The target is the protein FAM136A from Mesangiospermae.

Target sequence: MDAIAAAEERIVLERLRQKLNEVNKAAETQLAGIQDHVNFTLQQAYFRCAYECFDRRRNQEEIGRCVEHCSVPVHNAQHLVQNEMAKFQERMQRSLMVCQDKFESAKLQKNKSDATKELESCVDQSVHDSINTLPHLVAKLKGSLGISN

Starting minibinder sequence: PSFEDLTIIERLLVEFFVAMQLMPAQFRNTLAGKAIRAHRGEDPDDQETAEQLEAKYVAYFAARR

A model of the two together, with the target as the first chain:
Amino acid sequence: MDAIAAAEERIVLERLRQKLNEVNKAAETQLAGIQDHVNFTLQQAYFRCAYECFDRRRNQEEIGRCVEHCSVPVHNAQHLVQNEMAKFQERMQRSLMVCQDKFESAKLQKNKSDATKELESCVDQSVHDSINTLPHLVAKLKGSLGISN
Amino acid sequence: PSFEDLTIIERLLVEFFVAMQLMPAQFRNTLAGKAIRAHRGEDPDDQETAEQLEAKYVAYFAARR
Repeated sequence: MDAIAAAEERIVLERLRQKLNEVNKAAETQLAGIQDHVNFTLQQAYFRCAYECFDRRRNQEEIGRCVEHCSVPVHNAQHLVQNEMAKFQERMQRSLMVCQDKFESAKLQKNKSDATKELESCVDQSVHDSINTLPHLVAKLKGSLGISN
Repeated sequence: PSFEDLTIIERLLVEFFVAMQLMPAQFRNTLAGKAIRAHRGEDPDDQETAEQLEAKYVAYFAARR
């Protein structure tokens, strides 16, 4: 691969990187309410629960088990978010791998400029579609976490 | 395997996955999360770095070929 072709590839990669950055930014924005709930409501509940575990009628082993139980809502919230994010990642991977397959096929049938334009369009469509799923993903998480809105 | 051996899309996915995995860390790295890990005898600051995540995902895509 000559130096000019390598430079052109890096320019295309940077354009596509910016499109994916839009997905990351959208996910962060859409998850902000859930992040606030975990950072304030669930944290407050954990420490209140843990505070109440300290009772003179309990030995240190009993206090430890009590505090461990207080972690369940925080642990469950973290798992729910992680699982939905993993599903989102898997869907993005599948969508972009389709774009890769189309790109490889287009390079066999067309000039490089046309194949590259099709790749960028495919990725752009995948990005758009993925961003549109985020409100539904957030609604599902809020339902699972019992967040009223 | 190295990042440069991957296709354009695979490189994009590595970077995307790293960014996405660092986002859940914000939920994990709360005061409560650190206290829970410390209570269990774990490192309260335990988390993968961006470099470790990148290496993991580069290996993942290289293995799929």

All structures and outcomes described here came from a predictive model, not from measurement, and real binding may differ.

The first mutant changed the binder's Phe16 to Tyr. From its place in the first helix, the phenylalanine touched Leu20, Val23, Asn24, Phe88 and Met92 of the target. For this variant, the interface was predicted to bind worse than in the starting design, which remained the reference. Tyrosine kept these neighbours except Phe88. Its added hydroxyl was probably unwelcome in such nonpolar surroundings.

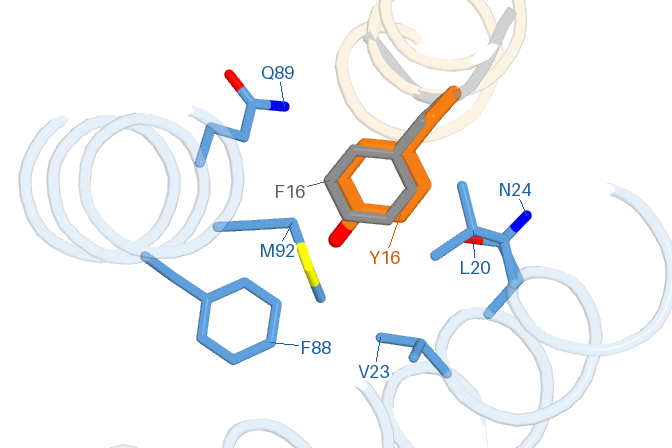
Phe16 to Tyr, with the old side chain in gray, the new one in orange, and target residues including Leu20, Phe88 and Met92 in blue. In every panel, a dashed line is a polar contact in that particular model; the text goes by what most predictions agree on, which may be fewer bonds.

The next replacement at this mostly hydrophobic site was Phe16 to Leu. Following the change, computed binding was essentially unaltered, and the reference was retained. Leucine reached only the target's Val23 and Met92, while binder residues Ile9 and Tyr57 gained hydrogen bonds. Since leucine also lost Phe88, that loss alone could not explain the tyrosine result; staying nonpolar seemed to matter more than keeping a ring.

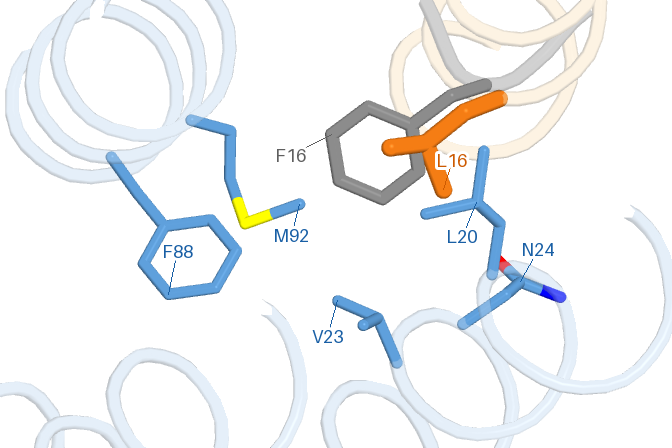
Phe16 to Leu, shown with the target's Leu20, Val23, Asn24, Phe88 and Met92.

Near the start of the same helix, Ile9 lay against the target's Leu96, Gln100 and Leu119. With Ile9 to Tyr, predicted binding held steady, and the replacement was not adopted. The ring touched target residues Leu16, Gln100, Leu119 and Val123, and the tyrosine hydrogen-bonded to the backbone of Leu96. The binder's Glu10 took over from Thr7 in bonding to Gln100. There was apparently room for a larger residue, with gains and losses roughly cancelling.

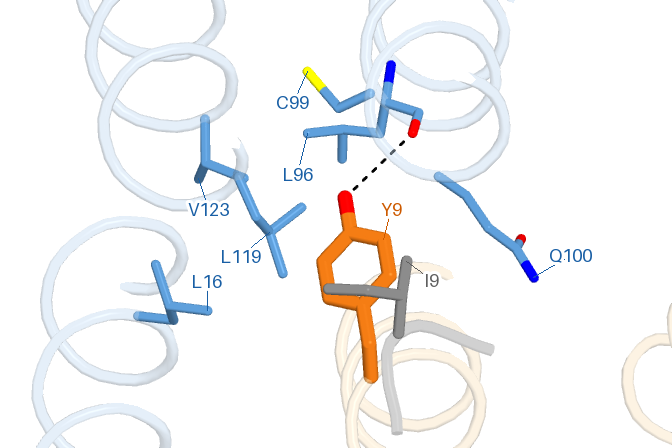
Ile9 to Tyr among target residues including Leu16, Leu96, Leu119 and Val123, with the old binder overlaid on the new pose.

One turn along, the binder's Leu12 rested on Leu13, Leu16, Arg17 and Leu20 of the target. For the Leu12 to Glu variant, the model predicted worse binding, so leucine stayed. Glutamate formed a salt bridge with Arg17 and still touched Leu16, but gave up Leu13 and Leu20. The ion pair probably could not repay the cost of placing a charge on a leucine-rich patch.

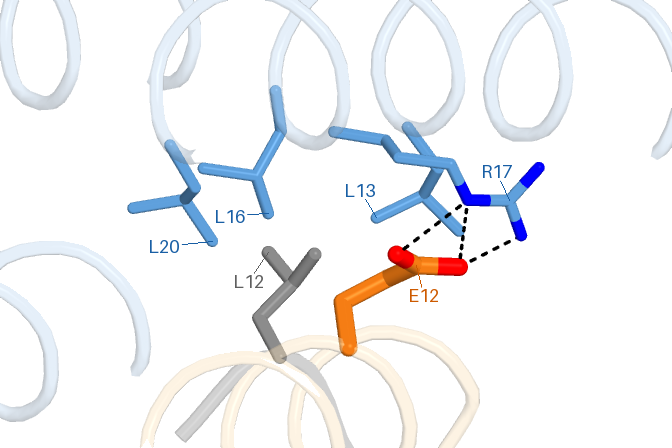
Leu12 to Glu beside the target's Leu13, Leu16, Arg17 and Leu20.

Another mutant changed Leu12 to Met, putting an unbranched hydrophobic chain against that same patch. Following this replacement, predicted binding was reduced, and the reference stood. Methionine touched only the target's Leu16 and Leu20. Hydrophobicity alone was evidently insufficient, perhaps because a slender, flexible chain filled the space less snugly than a branched one.

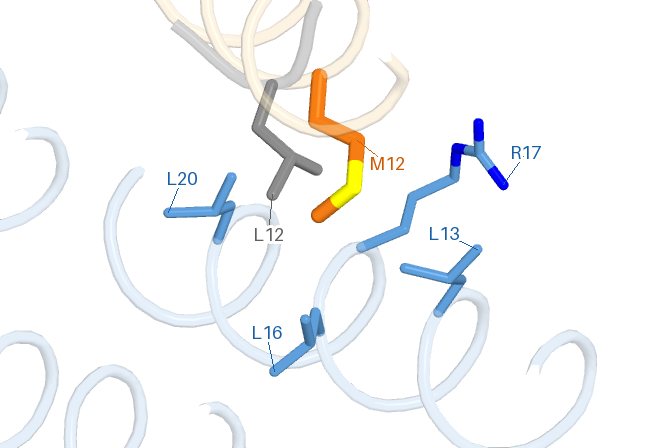
Leu12 to Met, drawn with target residues Leu13, Leu16, Arg17 and Leu20.

In the binder's second helix, Ala35 touched the target's Phe47. With Ala35 to Phe, modelled binding stayed about level, and alanine was retained. The new ring met the target's Tyr46 instead, while the binder's His39 lost its hydrogen bond to the target's Gly64 backbone and its contact with Glu68. The extra bulk seemed to exchange one set of interactions for another.

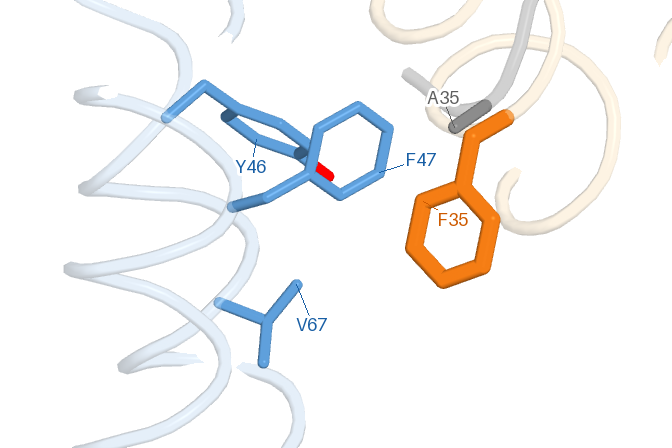
Ala35 to Phe near the target's Tyr46, Phe47 and Val67.

Next door, Ile36 contacted Tyr46, Ser71 and Val74 of the target. For the Ile36 to Val variant, the interface was predicted to bind no differently, leaving the reference unchanged. Shorter by one carbon, valine kept Tyr46 and Ser71 but no longer reached Val74, which suggested that this contact contributed little.

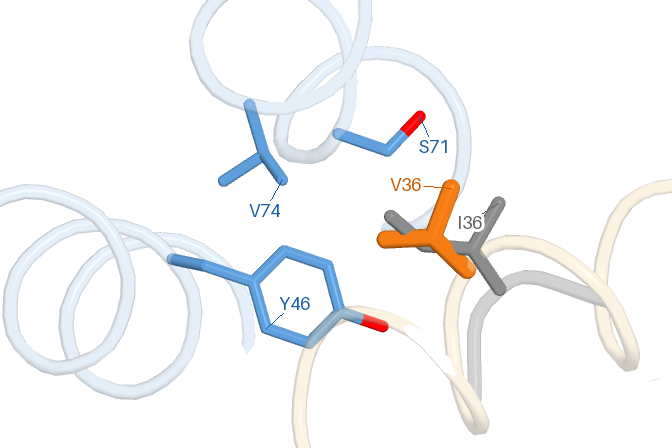
Ile36 to Val, shown with Tyr46, Ser71 and Val74 of the target.

Ala32, near the beginning of the second helix, touched the target's Gln43, Tyr46 and Phe47 and made a backbone hydrogen bond to Gln43. Following Ala32 to Pro, expected binding was much the same, and the mutant was set aside. Proline, which has no backbone NH, lost that bond and traded Phe47 for Val74. The binder's Thr30 gained a hydrogen bond to the target's Gln78, which may have compensated, and proline is often tolerated in a helix's first turn.

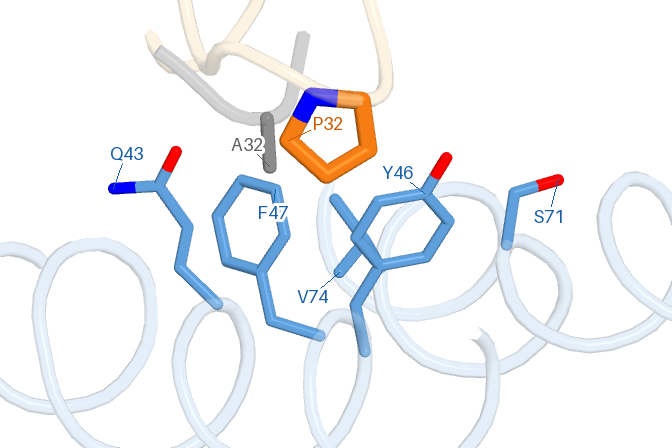
Ala32 to Pro among target residues including Gln43, Tyr46, Phe47 and Val74.

In the third helix, the binder's Tyr57 only grazed the target's Gln89. With Tyr57 to Ala, predicted binding weakened, so tyrosine was kept. Alanine had no persistent contact with the target. So faint an original contact hardly explained the decline; the ring may have helped support the binder's own helices.

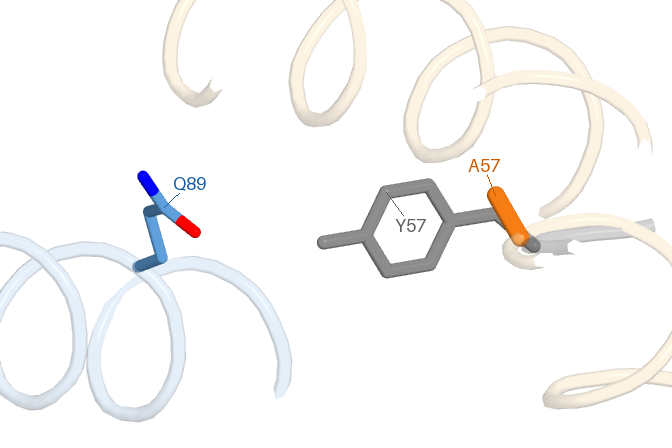
Tyr57 to Ala, with the target's Gln89.

Toward the end of the first helix, Gln26 hydrogen-bonded to the target's Gln35. For the Gln26 to Arg variant, computed binding was comparable to that of the reference, which stayed in place. Arginine gave up that bond and formed a salt bridge with the target's Glu28. One polar interaction had apparently substituted for another of similar worth.

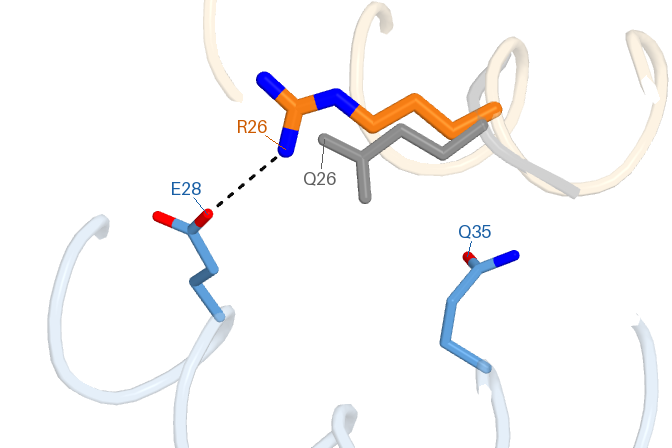
Gln26 to Arg beside the target's Glu28 and Gln35.

The next mutant changed Ile9 to Leu, an isomer of the residue that lay against the target's Leu96, Gln100 and Leu119. Following the swap, modelled binding was reduced, and isoleucine remained. Leucine kept Gln100 and Leu119 but missed Leu96, and the binder's Thr7 lost its hold on Gln100. Both isoleucine and tyrosine had engaged Leu96, so shape and reach probably mattered here.

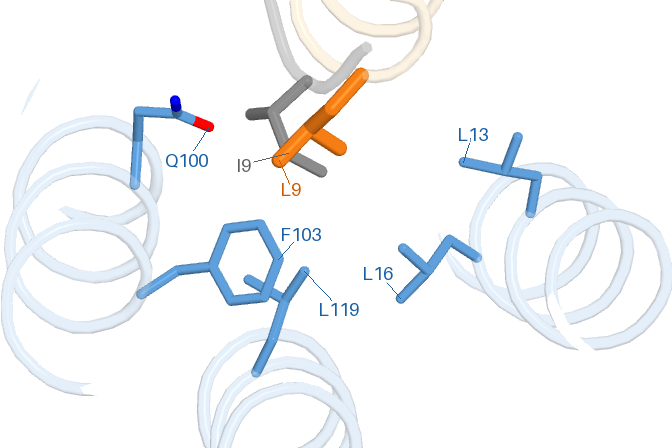
Ile9 to Leu near target residues including Gln100, Phe103 and Leu119, with the old binder superimposed on the new pose.

Gln26, the binder's hydrogen-bond partner for the target's Gln35, was then changed to Glu. With this replacement, predicted binding improved, and the mutant became the new reference. Glutamate hydrogen-bonded to the target's Asn39 instead, and the neighbouring binder residue Phe27 gained side-chain contact with Gln78. A carboxylate is a good acceptor for an asparagine amide and may have helped seat this end of the helix. A few hydrophobic contacts disappeared elsewhere, however, so the explanation was only partial.

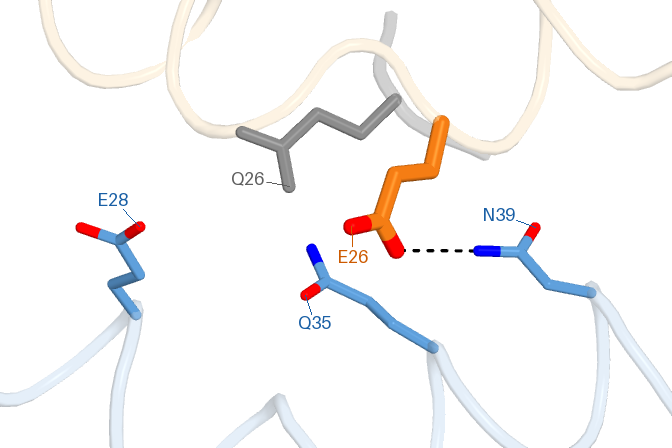
Gln26 to Glu, shown with target residues Glu28, Gln35 and Asn39.

On this Glu26 background, Tyr57 still just brushed the target's Gln89. For the Tyr57 to Thr variant, the interface was expected to bind worse, and the replacement was dropped. Threonine made no lasting target contact, and the binder's Gln21 lost its hydrogen bond to Gln89 while Tyr60 lost its packing against the target's Gln93. Together with the alanine result, this suggested that the large ring helped position other interface residues.

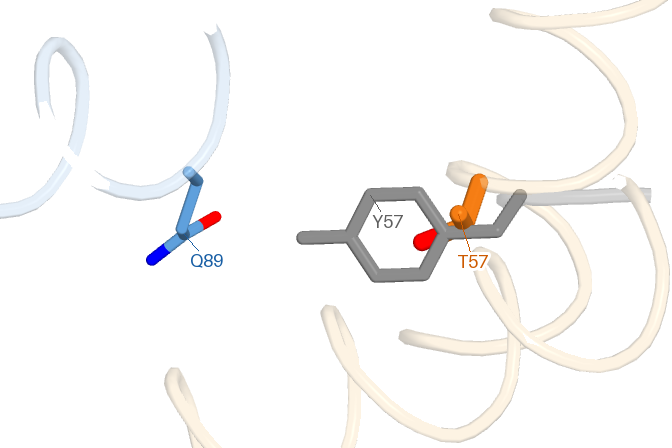
Tyr57 to Thr, drawn with Gln89 of the target.

Leu12 to Ile altered the branching of the side chain facing the target's Leu13, Leu16, Arg17 and Leu20. Following this change, predicted binding was effectively unaltered, and the reference kept leucine. Isoleucine retained Leu16 and Leu20, as methionine had, but also reached the target's Leu96. That contact, along with its compact branched shape, may have made up for losing Leu13 and Arg17.

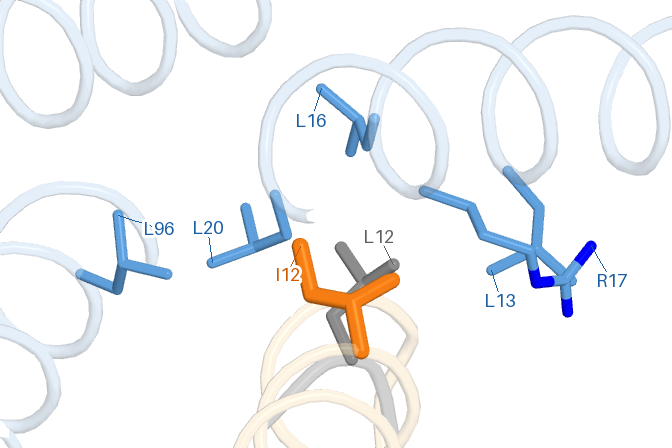
Leu12 to Ile among the target's Leu13, Leu16, Arg17, Leu20 and Leu96.

Leu12 to Asn placed an amide of roughly similar size at the same leucine-lined site. With this replacement, predicted binding weakened sharply, and the reference was unchanged. The model could not place the mutant on the target reliably, so no new contacts could be assigned. A short polar chain presumably offered neither hydrophobic cover nor the salt bridge available to glutamate.

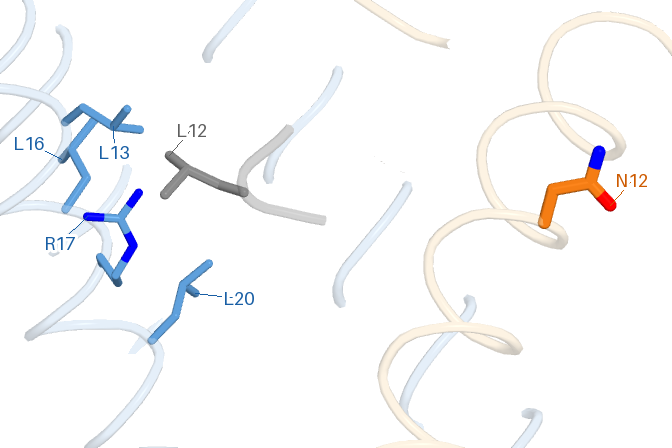
Leu12 to Asn, overlaid on the earlier design's pose, with the target's Leu13, Leu16, Arg17 and Leu20.

Nearby in the first helix, the binder's Glu15 formed a salt bridge with the target's Arg17. For the Glu15 to Gln variant, modelled binding was no different to speak of, and glutamate stayed. Glutamine still lay against Arg17, though without the ion pair. The charge seemed to add little, as is common when water competes for both partners.

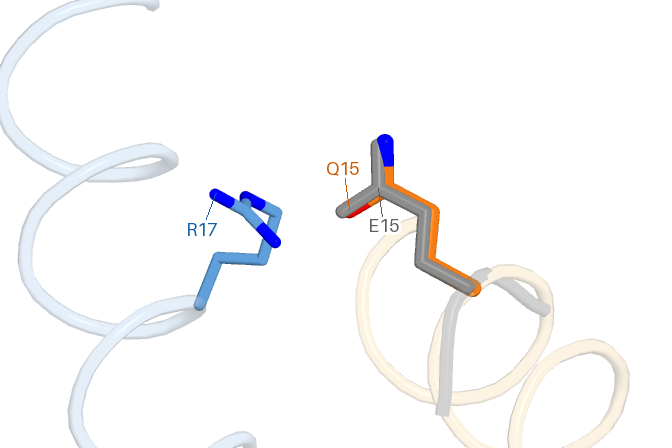
Glu15 to Gln beside the target's Arg17.

Ile9 to Gly removed the side chain that met the target's Leu96, Gln100 and Leu119. Following this replacement, computed binding was greatly reduced, and the mutant was not carried forward. Glycine made only a glancing contact with the target's Leu13, and the binder's Thr7 came away from Gln100. The likely cause was the loss of a hydrophobic anchor, perhaps compounded by glycine's tendency to loosen helices.

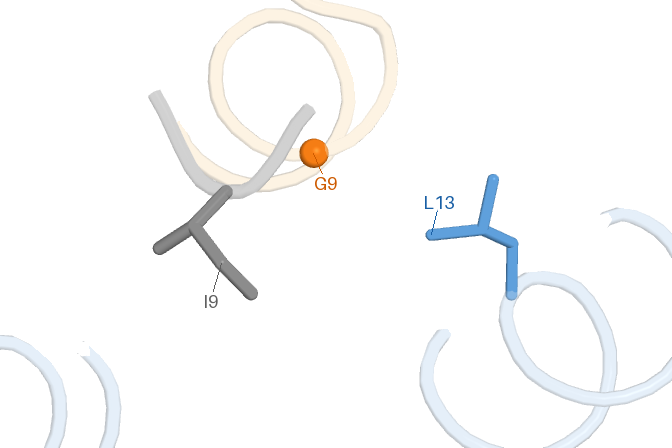
Ile9 to Gly near the target's Leu13, with the old binder overlaid on the new pose.

The binder's Leu13, also in the first helix, nestled against Met92, Gln93, Leu96 and Met97 of the target. With Leu13 to Ile, predicted binding weakened, so leucine was retained. Isoleucine lost Met92, and the binder's Tyr60 no longer packed against Gln93. Branching closer to the backbone may have fitted this site less well, although the Met92 contact had also vanished in some mutants that held steady.

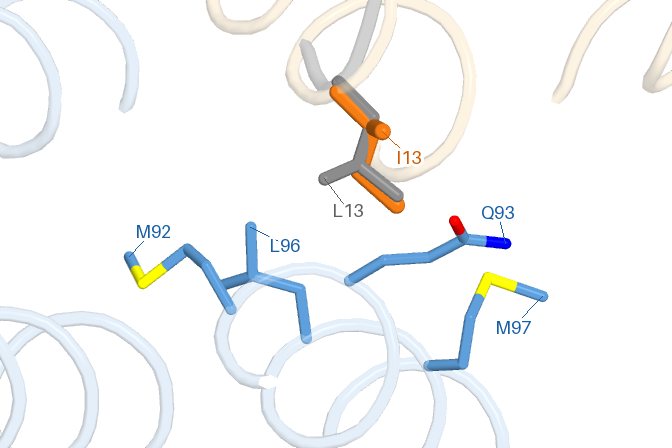
Leu13 to Ile, shown with the target's Met92, Gln93, Leu96 and Met97.

Late in the first helix, Pro24 of the reference made only fleeting contact with the target's Gln35. For the Pro24 to Val variant, the interface was predicted to bind better, and this mutant became the reference. Valine settled against the target's Gln82 and Met85, while binder residues Met20, Met23 and Phe27 gained contacts with the target's Met85, Leu31 and Ile34, respectively. Valine offered a nonpolar side chain and restored a backbone NH, which may have let the helix sit more closely along this hydrophobic stretch.

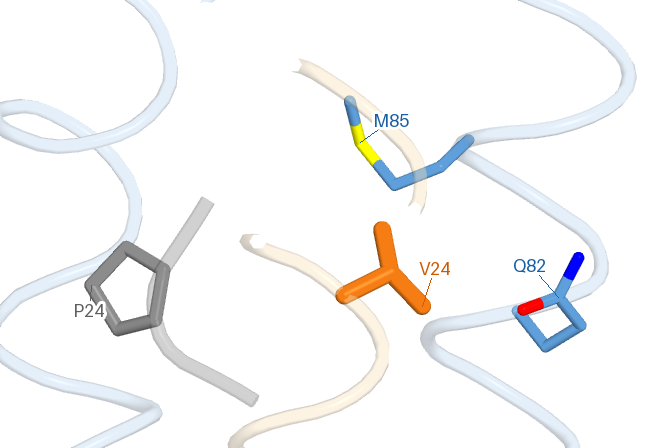
Pro24 to Val beside the target's Gln82 and Met85, with the old binder superimposed on the new pose.

The best design overall therefore carried Gln26 to Glu and Pro24 to Val. It was predicted to bind far better than the starting design, and its interface was modelled with confidence. Glu26 no longer showed a steady bond to the target's Asn39, leaving the reason for its benefit uncertain.

Final sequence: PSFEDLTIIERLLVEFFVAMQLMVAEFRNTLAGKAIRAHRGEDPDDQETAEQLEAKYVAYFAARR

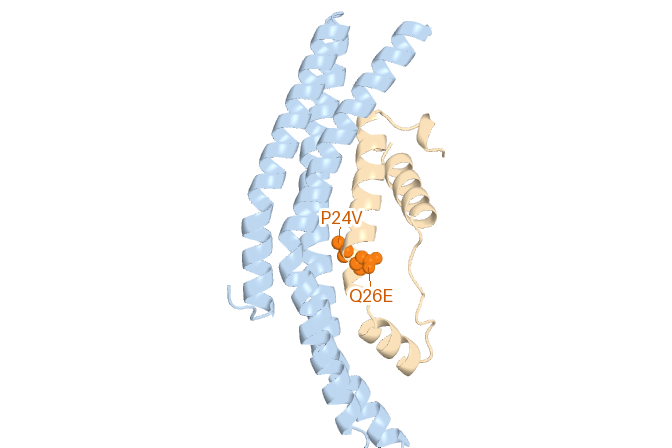
The whole final complex, with the target in pale blue, the binder in pale orange and the side chains that differ from the start as orange spheres.

For this target, the predictions favored a binder with a well-fitted hydrophobic face on its first helix. Position 9 needed a substantial side chain that engaged the target's Leu96, either Ile or Tyr. Position 12 called for Leu or Ile against the target's leucine patch, position 13 preferred Leu to Ile, and position 16 accepted Phe or Leu. Further along, the model favored Val over Pro at 24, facing the target's Met85, and Glu over Gln or Arg at 26. Tyr57 was worth keeping despite its slight direct contact.

The binder's Met20 and Phe27 also made broad contacts, but were never varied. The second helix, lying along the target's Gln43, Tyr46 and Phe47, tolerated the replacements at 32, 35 and 36 without predicted gain, and neither adding a salt bridge at 26 nor removing one at 15 made much difference. The predictions argued most strongly against Gly at 9 and Asn at 12, and also against Leu at 9, Glu or Met at 12, Tyr at 16 and small residues at 57.